The target is the UPF0336 protein GEV09_07235.

Target sequence: MPLDSSFIGRSYPPTAAYSVGREKIREFADAIGDDDPVLRDADAARAAGHRDVIAPPTFAIVVSLRSWQTLLDDPELGLDYSRVVHREQSFTHHRPIRAGDELVTTVHVDDIRSAAGNDFLTVRSEVADASGEPVTTARSTLVARGTSDQQGSA

Starting minibinder sequence: MFDFAKYEPKIYENKKGEFELHAEHPIETEWPDGYPPNLPAQIAPLIKKFKTKEEAEKFIEENEELIEKEFEKFQERFHEVVFG

All structures and all effects of sequence changes described here come from computational prediction, not from measurement.

In round 1, the variant is F2→L + W31→F, and its predicted strength of binding persists. Both are loop positions. Binder F2 rests against target L65, Y81, V84 and H86, of which leucine keeps L65 and H86. The smaller ring at position 31 holds target P57 and H93 but gives up P96, while binder Y35 gains contact with H93. Smaller hydrophobic side chains appear adequate, and the starting design remains the current lead.

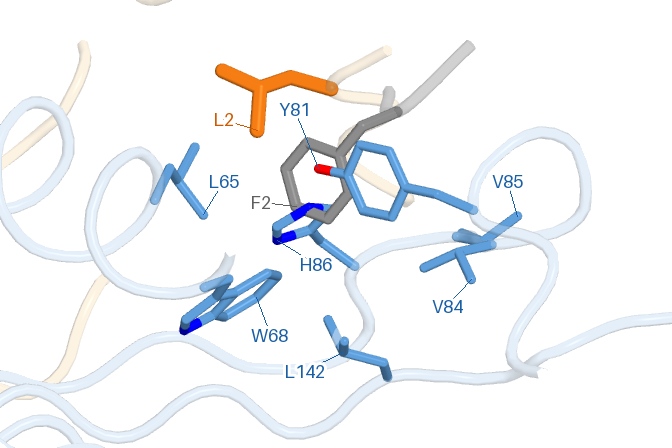
F2→L near target L65, Y81, V84 and H86, with the old side chain gray, the new one orange and target residues blue. Only one of the repeated predictions is pictured each time, with dashes for its possible hydrogen bonds; a bond that most other predictions lack is treated as absent in the text.

Round 2 makes F78→L + V82→Q, and predicted binding to the target goes down. In the binder's second helix, F78 lies against target F28 and I61, and V82 against V62 and L65, with a backbone hydrogen bond to R66. The variant cannot be placed reliably on the target. Loss of hydrophobic cover is a plausible cause, but the substitutions cannot be judged separately.

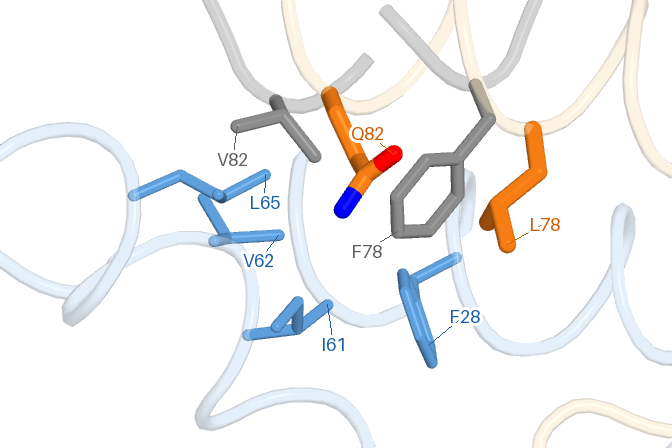
F78→L + V82→Q with target F28, I61, V62 and L65.

In round 3, the binder carrying E20→H is predicted to match the current lead. E20, in the second strand, only grazes target G33, and histidine makes no lasting contact. The position seems too peripheral for this change to matter, and glutamate stays.

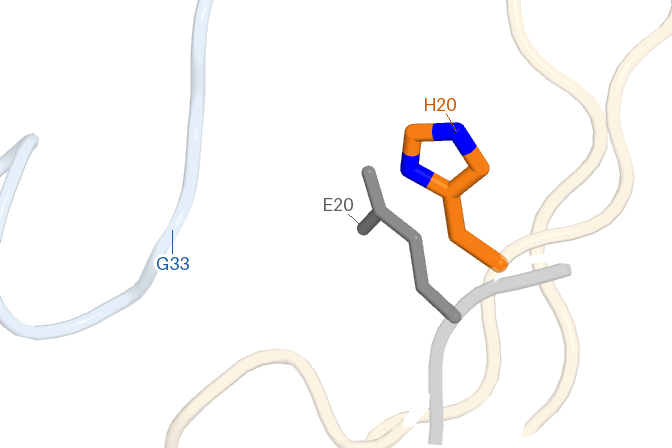
E20→H beside target G33.

In round 4, the F2→M + V81→K change decreases predicted affinity. Binder V81, in the second helix, touches target E27 and F28 and hydrogen-bonds through its backbone to K24, while F2 occupies the patch around target L65. The variant has no dependable modelled placement. A lysine close to target K24 and F28 may be unfavorable, although methionine could also contribute.

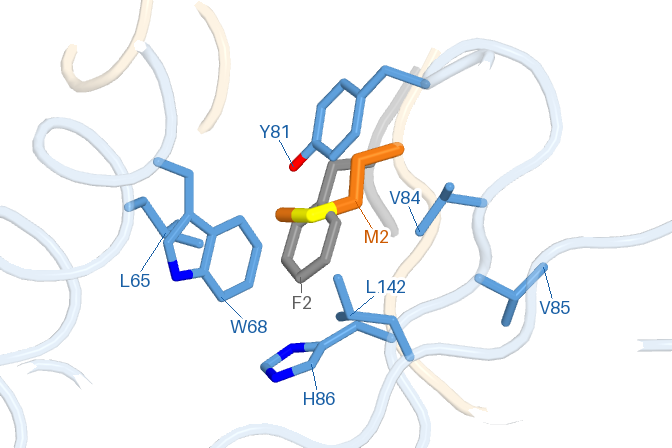
F2→M with target L65, Y81, V84 and H86.

For the Q42→R variant of round 5, the predicted strength of binding grows. This loop residue keeps its backbone hydrogen bond to target T58, and arginine adds hydrogen bonds to the backbone of target I32 and G33. Its long side chain, rich in donors, suits exposed carbonyl groups, which may explain the gain. Binder H25 also acquires a hydrogen bond to the backbone of target R87. The variant becomes the current lead.

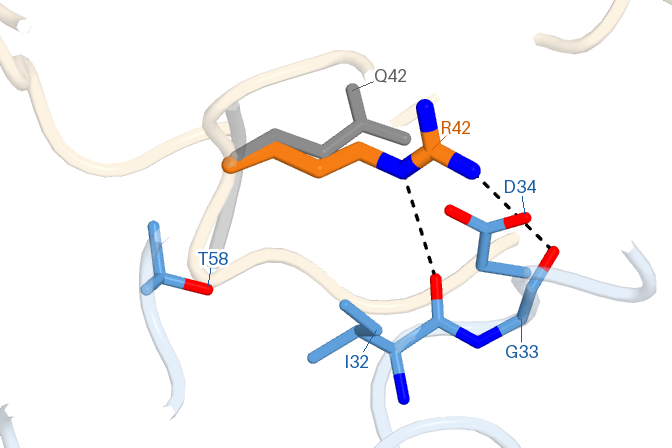
Q42→R with target I32, G33, D34 and T58.

With R42→D + I43→L in round 6, modelled binding goes down. Aspartate loses the hydrogen bonds of R42, and leucine leaves target T58 and I61 to brush I32. Binder L39 also parts from target D36 and L39. An aspartate side chain cannot donate to carbonyls and may be repelled by nearby target D34, but its effect is not isolated here.

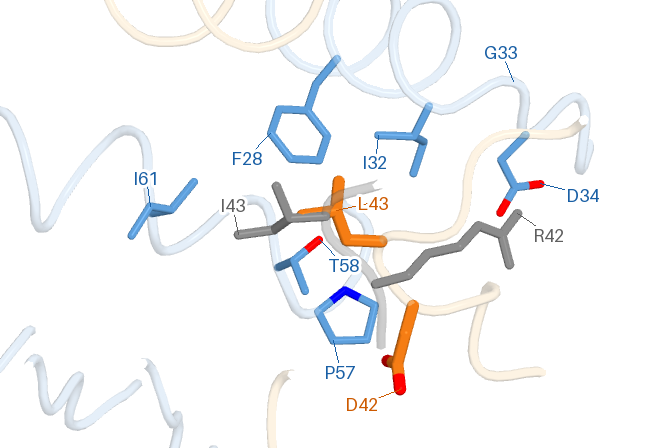
R42→D + I43→L with target I32, G33, D34, P57, T58 and I61.

The round 7 binder, carrying W31→Y, matches the current lead in computed binding. Tryptophan spans target P57, H93, R95 and P96, whereas tyrosine retains only H93. As with phenylalanine earlier, the full breadth of the indole ring appears dispensable. W31 is kept.

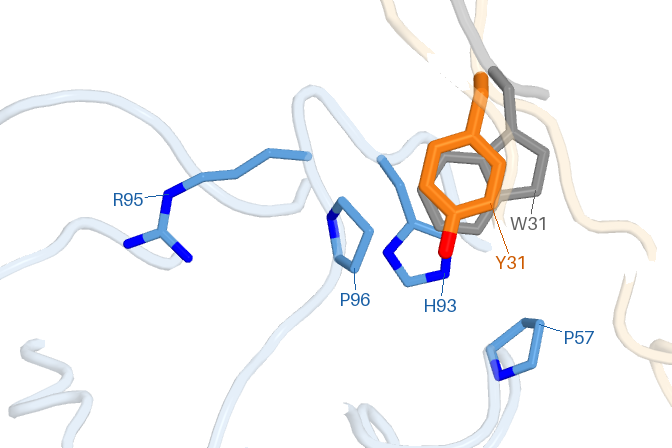
W31→Y with target P57, H93, R95 and P96.

In round 8, the I43→F substitution does not appreciably alter predicted affinity. The larger loop side chain keeps target T58 and I61 and also reaches F28, Q89 and F91, while binder H25 loses its hydrogen bond to target R87. There seems to be room for a ring, but filling it brings no net benefit, and the change is not retained.

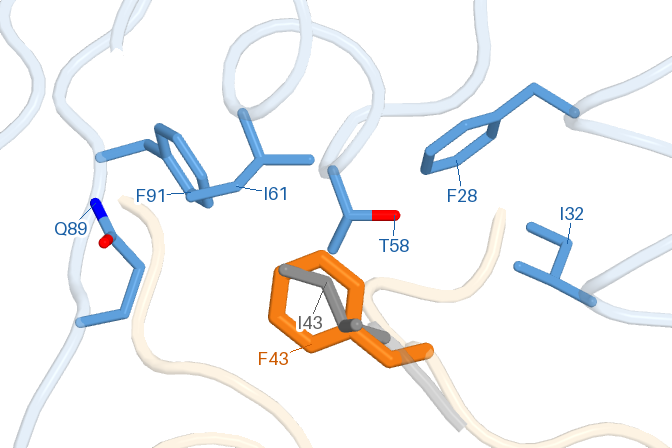
I43→F with target F28, T58, I61, Q89 and F91.

For W31→P in round 9, the expected strength of binding shrinks. Proline makes no sustained contact with the target surface that tryptophan covers, and new contacts from binder Y35 and P36 to target P57 and I54 do not compensate. Since phenylalanine and tyrosine are tolerated, the site probably favors an aromatic ring, though proline may also distort the loop.

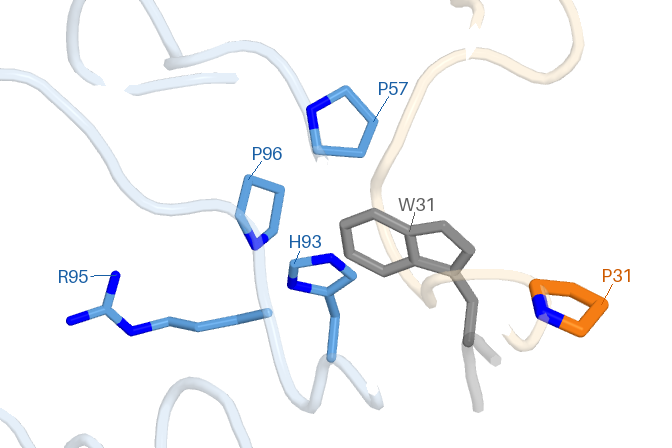
W31→P with target P57, H93, R95 and P96.

Round 10 makes I43→S, and predicted binding stays put. Serine gives up target T58 and I61 and only skims I32. Binder P45 gains contact with target I32, while R42 loses its hydrogen bond to that residue. With both a small polar group and a large ring accepted, side-chain packing at position 43 seems to matter little. The current lead is unchanged.

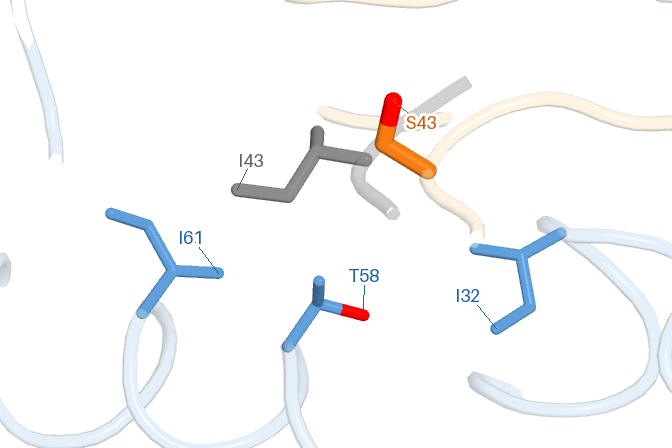
I43→S with target I32, T58 and I61.

In round 11, the binder carrying H25→F + E30→Q is predicted to be on a par with the current lead. At loop position 25, phenylalanine trades the hydrogen bond to target R87 for contact along H86, R87 and E88. In the third strand, glutamine loses the hydrogen bond to target T92 but preserves backbone pairing with F91 and H93. That pairing may matter more than the side-chain bonds. Neither substitution is carried forward.

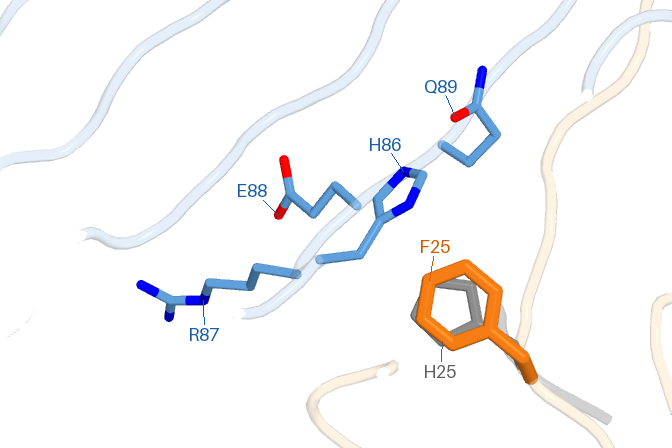
H25→F with target H86, R87, E88 and Q89.

In round 12, the F2→D + V81→T change lowers computed affinity. Aspartate abandons the contacts of F2 with target I61 and L65 and barely reaches V85 and H86, and neighboring binder D3 loses its backbone pairing with H86. Threonine keeps target K24 and F28 but loses E27 and A31. Both substitutions put polar groups at formerly hydrophobic contacts, so either could be responsible.

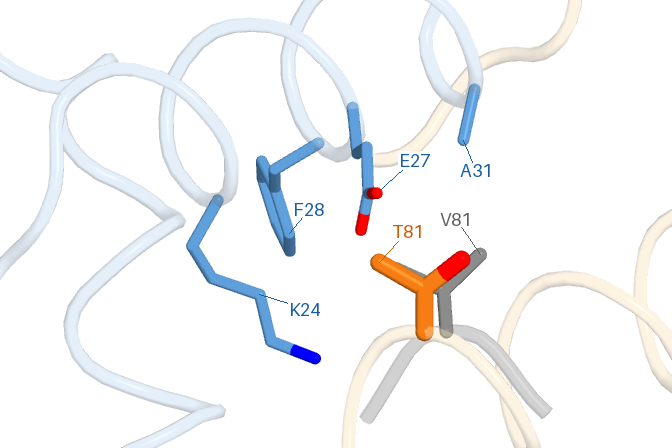
V81→T with target K24, E27, F28 and A31.

For the V81→I variant of round 13, predicted binding strengthens. Isoleucine retains the backbone hydrogen bond to target K24 and the contacts with E27 and F28. Contact with target A31 disappears, as does the hydrogen bond from binder H25 to target R87. The contacts do not explain the gain, although isoleucine's greater hydrophobicity and helix propensity might. This variant becomes the current lead.

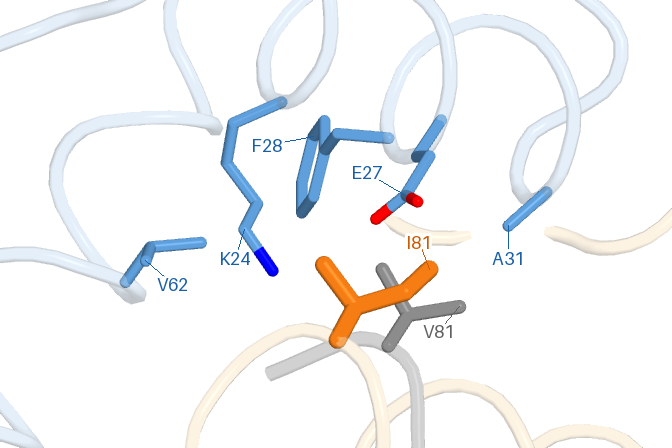
V81→I with target K24, E27, F28, A31 and V62.

With A5→K + F74→L in round 14, predicted binding goes down sharply. Binder A5, in the N-terminal loop, pairs with the backbone of target H86 and touches R87, while F74, in the second helix, covers target A31 and I32. Neither replacement maintains a contact, and binder F4 also loses target H86. Disturbing separate parts of the interface at once may account for the size of the loss.

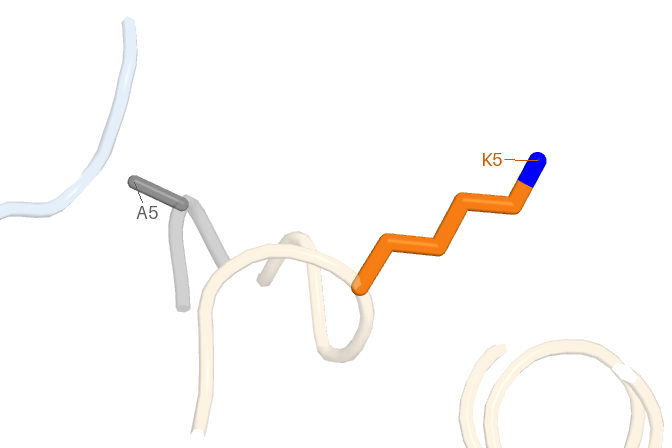
A5→K, with the old binder laid onto the new pose and no target residue close enough to be drawn.

The round 15 binder, carrying E28→K + N38→F, underperforms the current lead in modelled binding. In the third strand, lysine preserves backbone pairing with target Q89 and F91 and adds contact with S90. Loop residue N38 lightly touches target D36, whereas phenylalanine finds no stable partner. Binder P40 and A41 lose target D34 and P57, respectively, suggesting a loop shift that cannot be assigned to either substitution.

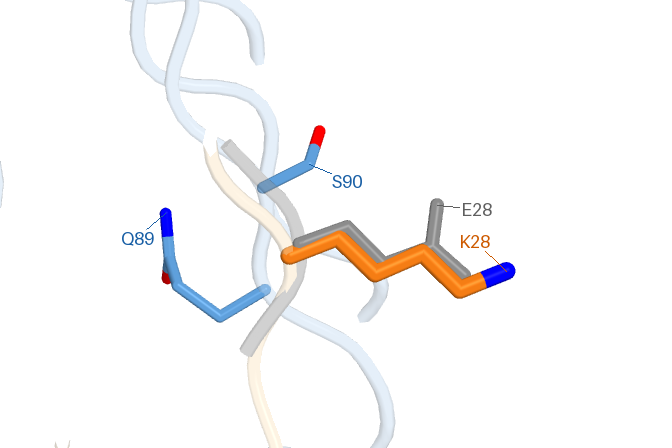
E28→K with target Q89 and S90.

In round 16, the F2→I + F78→N change greatly decreases predicted affinity. Isoleucine keeps target Y81 and H86 and exchanges L65 for W68. Asparagine only grazes target F28, I61 and L65, against which F78 sits closely. A short amide is a poor match for this nonpolar patch, a likely explanation that this pair alone cannot establish.

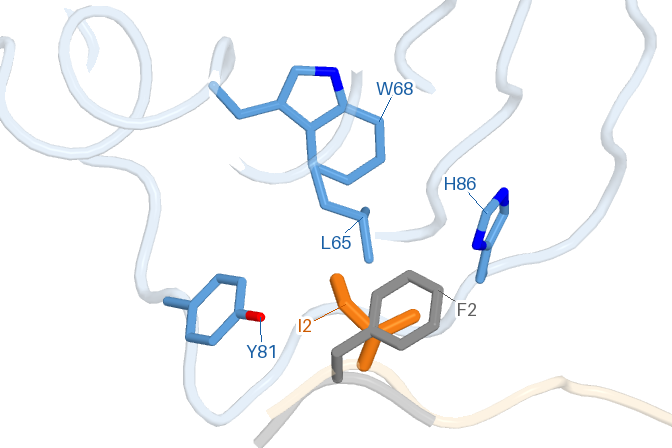
F2→I with target L65, W68, Y81 and H86.

For E28→D + N38→R in round 17, the computed strength of binding shrinks. Aspartate maintains the backbone pairing with target Q89 and F91 and touches S90, while arginine loses the marginal contact with target D36. These small differences do not explain the result. Aspartate's low strand propensity, or a role for binder N38 in shaping its loop, could contribute.

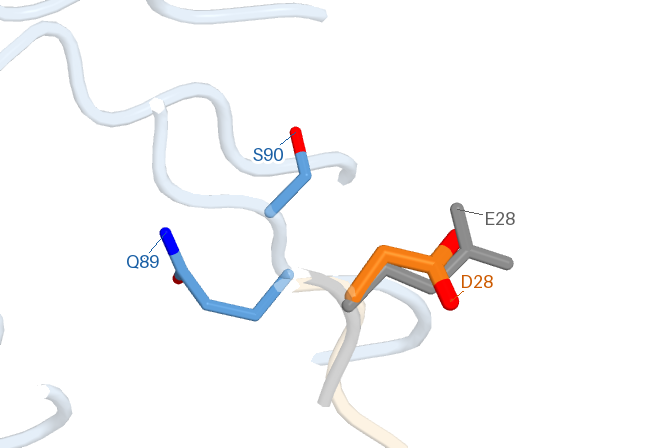
E28→D with target Q89 and S90.

Round 18 makes F2→I + I27→V, and predicted binding goes up. Valine, just before the third strand, keeps target T58, Q89 and F91, while I2 retains only L65. Binder H25 regains its hydrogen bond to target R87, and binder P37 meets target P96. A subtle reseating may be responsible, with neither substitution isolated. The presence of F2→I here also points to F78→N as the likelier liability in round 16. The variant becomes the current lead.

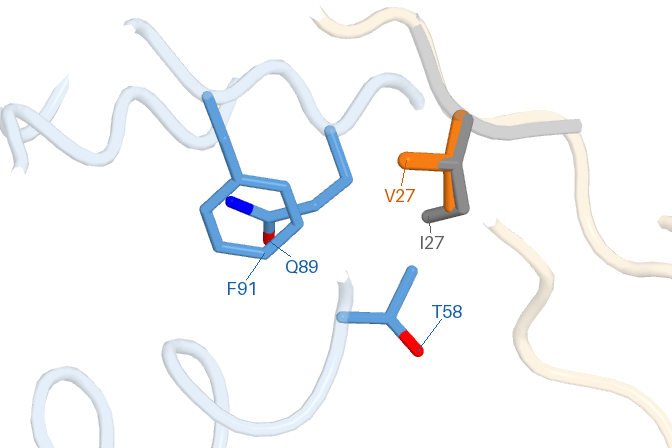
I27→V with target T58, Q89 and F91.

In round 19, the binder carrying D3→K + A44→G is predicted to outperform the current lead. Both are loop positions. Lysine keeps the backbone pairing with target H86 but loses V85, and glycine, like alanine, only brushes target A31 and I32. Binder R42 and F78 gain packing against target I32 and L65, respectively, while binder I2, I43 and I81 shed contacts. Glycine may let its loop settle differently, but the contacts offer no clear explanation. Both substitutions are kept.

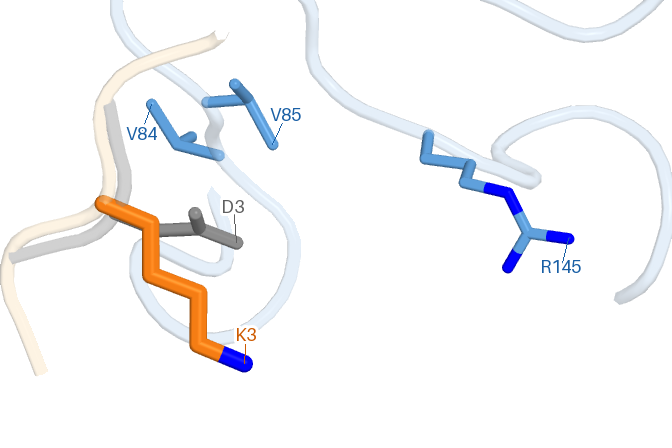
D3→K with target V84, V85 and R145.

The best design overall carries F2→I + D3→K + I27→V + Q42→R + A44→G + V81→I. It is predicted to bind far better than the starting design, and its interface is modelled with confidence.

Final sequence: MIKFAKYEPKIYENKKGEFELHAEHPVETEWPDGYPPNLPARIGPLIKKFKTKEEAEKFIEENEELIEKEFEKFQERFHEIVFG

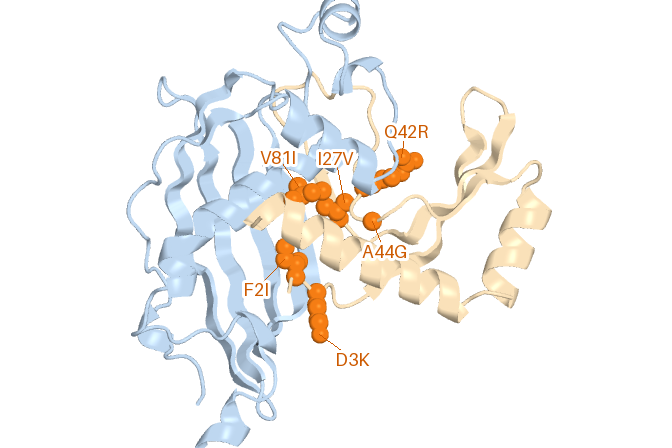
The whole final complex, with the target pale blue, the binder pale orange and side chains that differ from the start as orange spheres.

The predictions favor a binder that pairs its backbone with the target strand running from H86 to H93. Binder positions 3 and 5 meet H86, and positions 28 and 30 meet Q89, F91 and H93. Beside this pairing, the second helix supplies hydrophobic cover, with F74 on target A31 and I32, F78 on F28, I61 and L65, and V82 on V62 and L65. At binder position 81, isoleucine is preferred to valine.

In the binder's loops, the predictions favor arginine at position 42, beside target I32 and T58, and an aromatic ring at 31, against target H93. Positions 2 and 27 suit hydrophobic side chains, with isoleucine and valine favored as a pair, as are K3 and G44. Positions 20 and 43 accept the single substitutions tried, and extra contacts at 43 bring no predicted gain.

Proline at binder position 31 is disfavored on its own. The other cautions rest on paired substitutions and are less certain. The predictions weigh against smaller or polar replacements on the helix face at 74, 78, 81 and 82, aspartate at 2 or 42, lysine at 5, and the joint replacement of E28 and N38.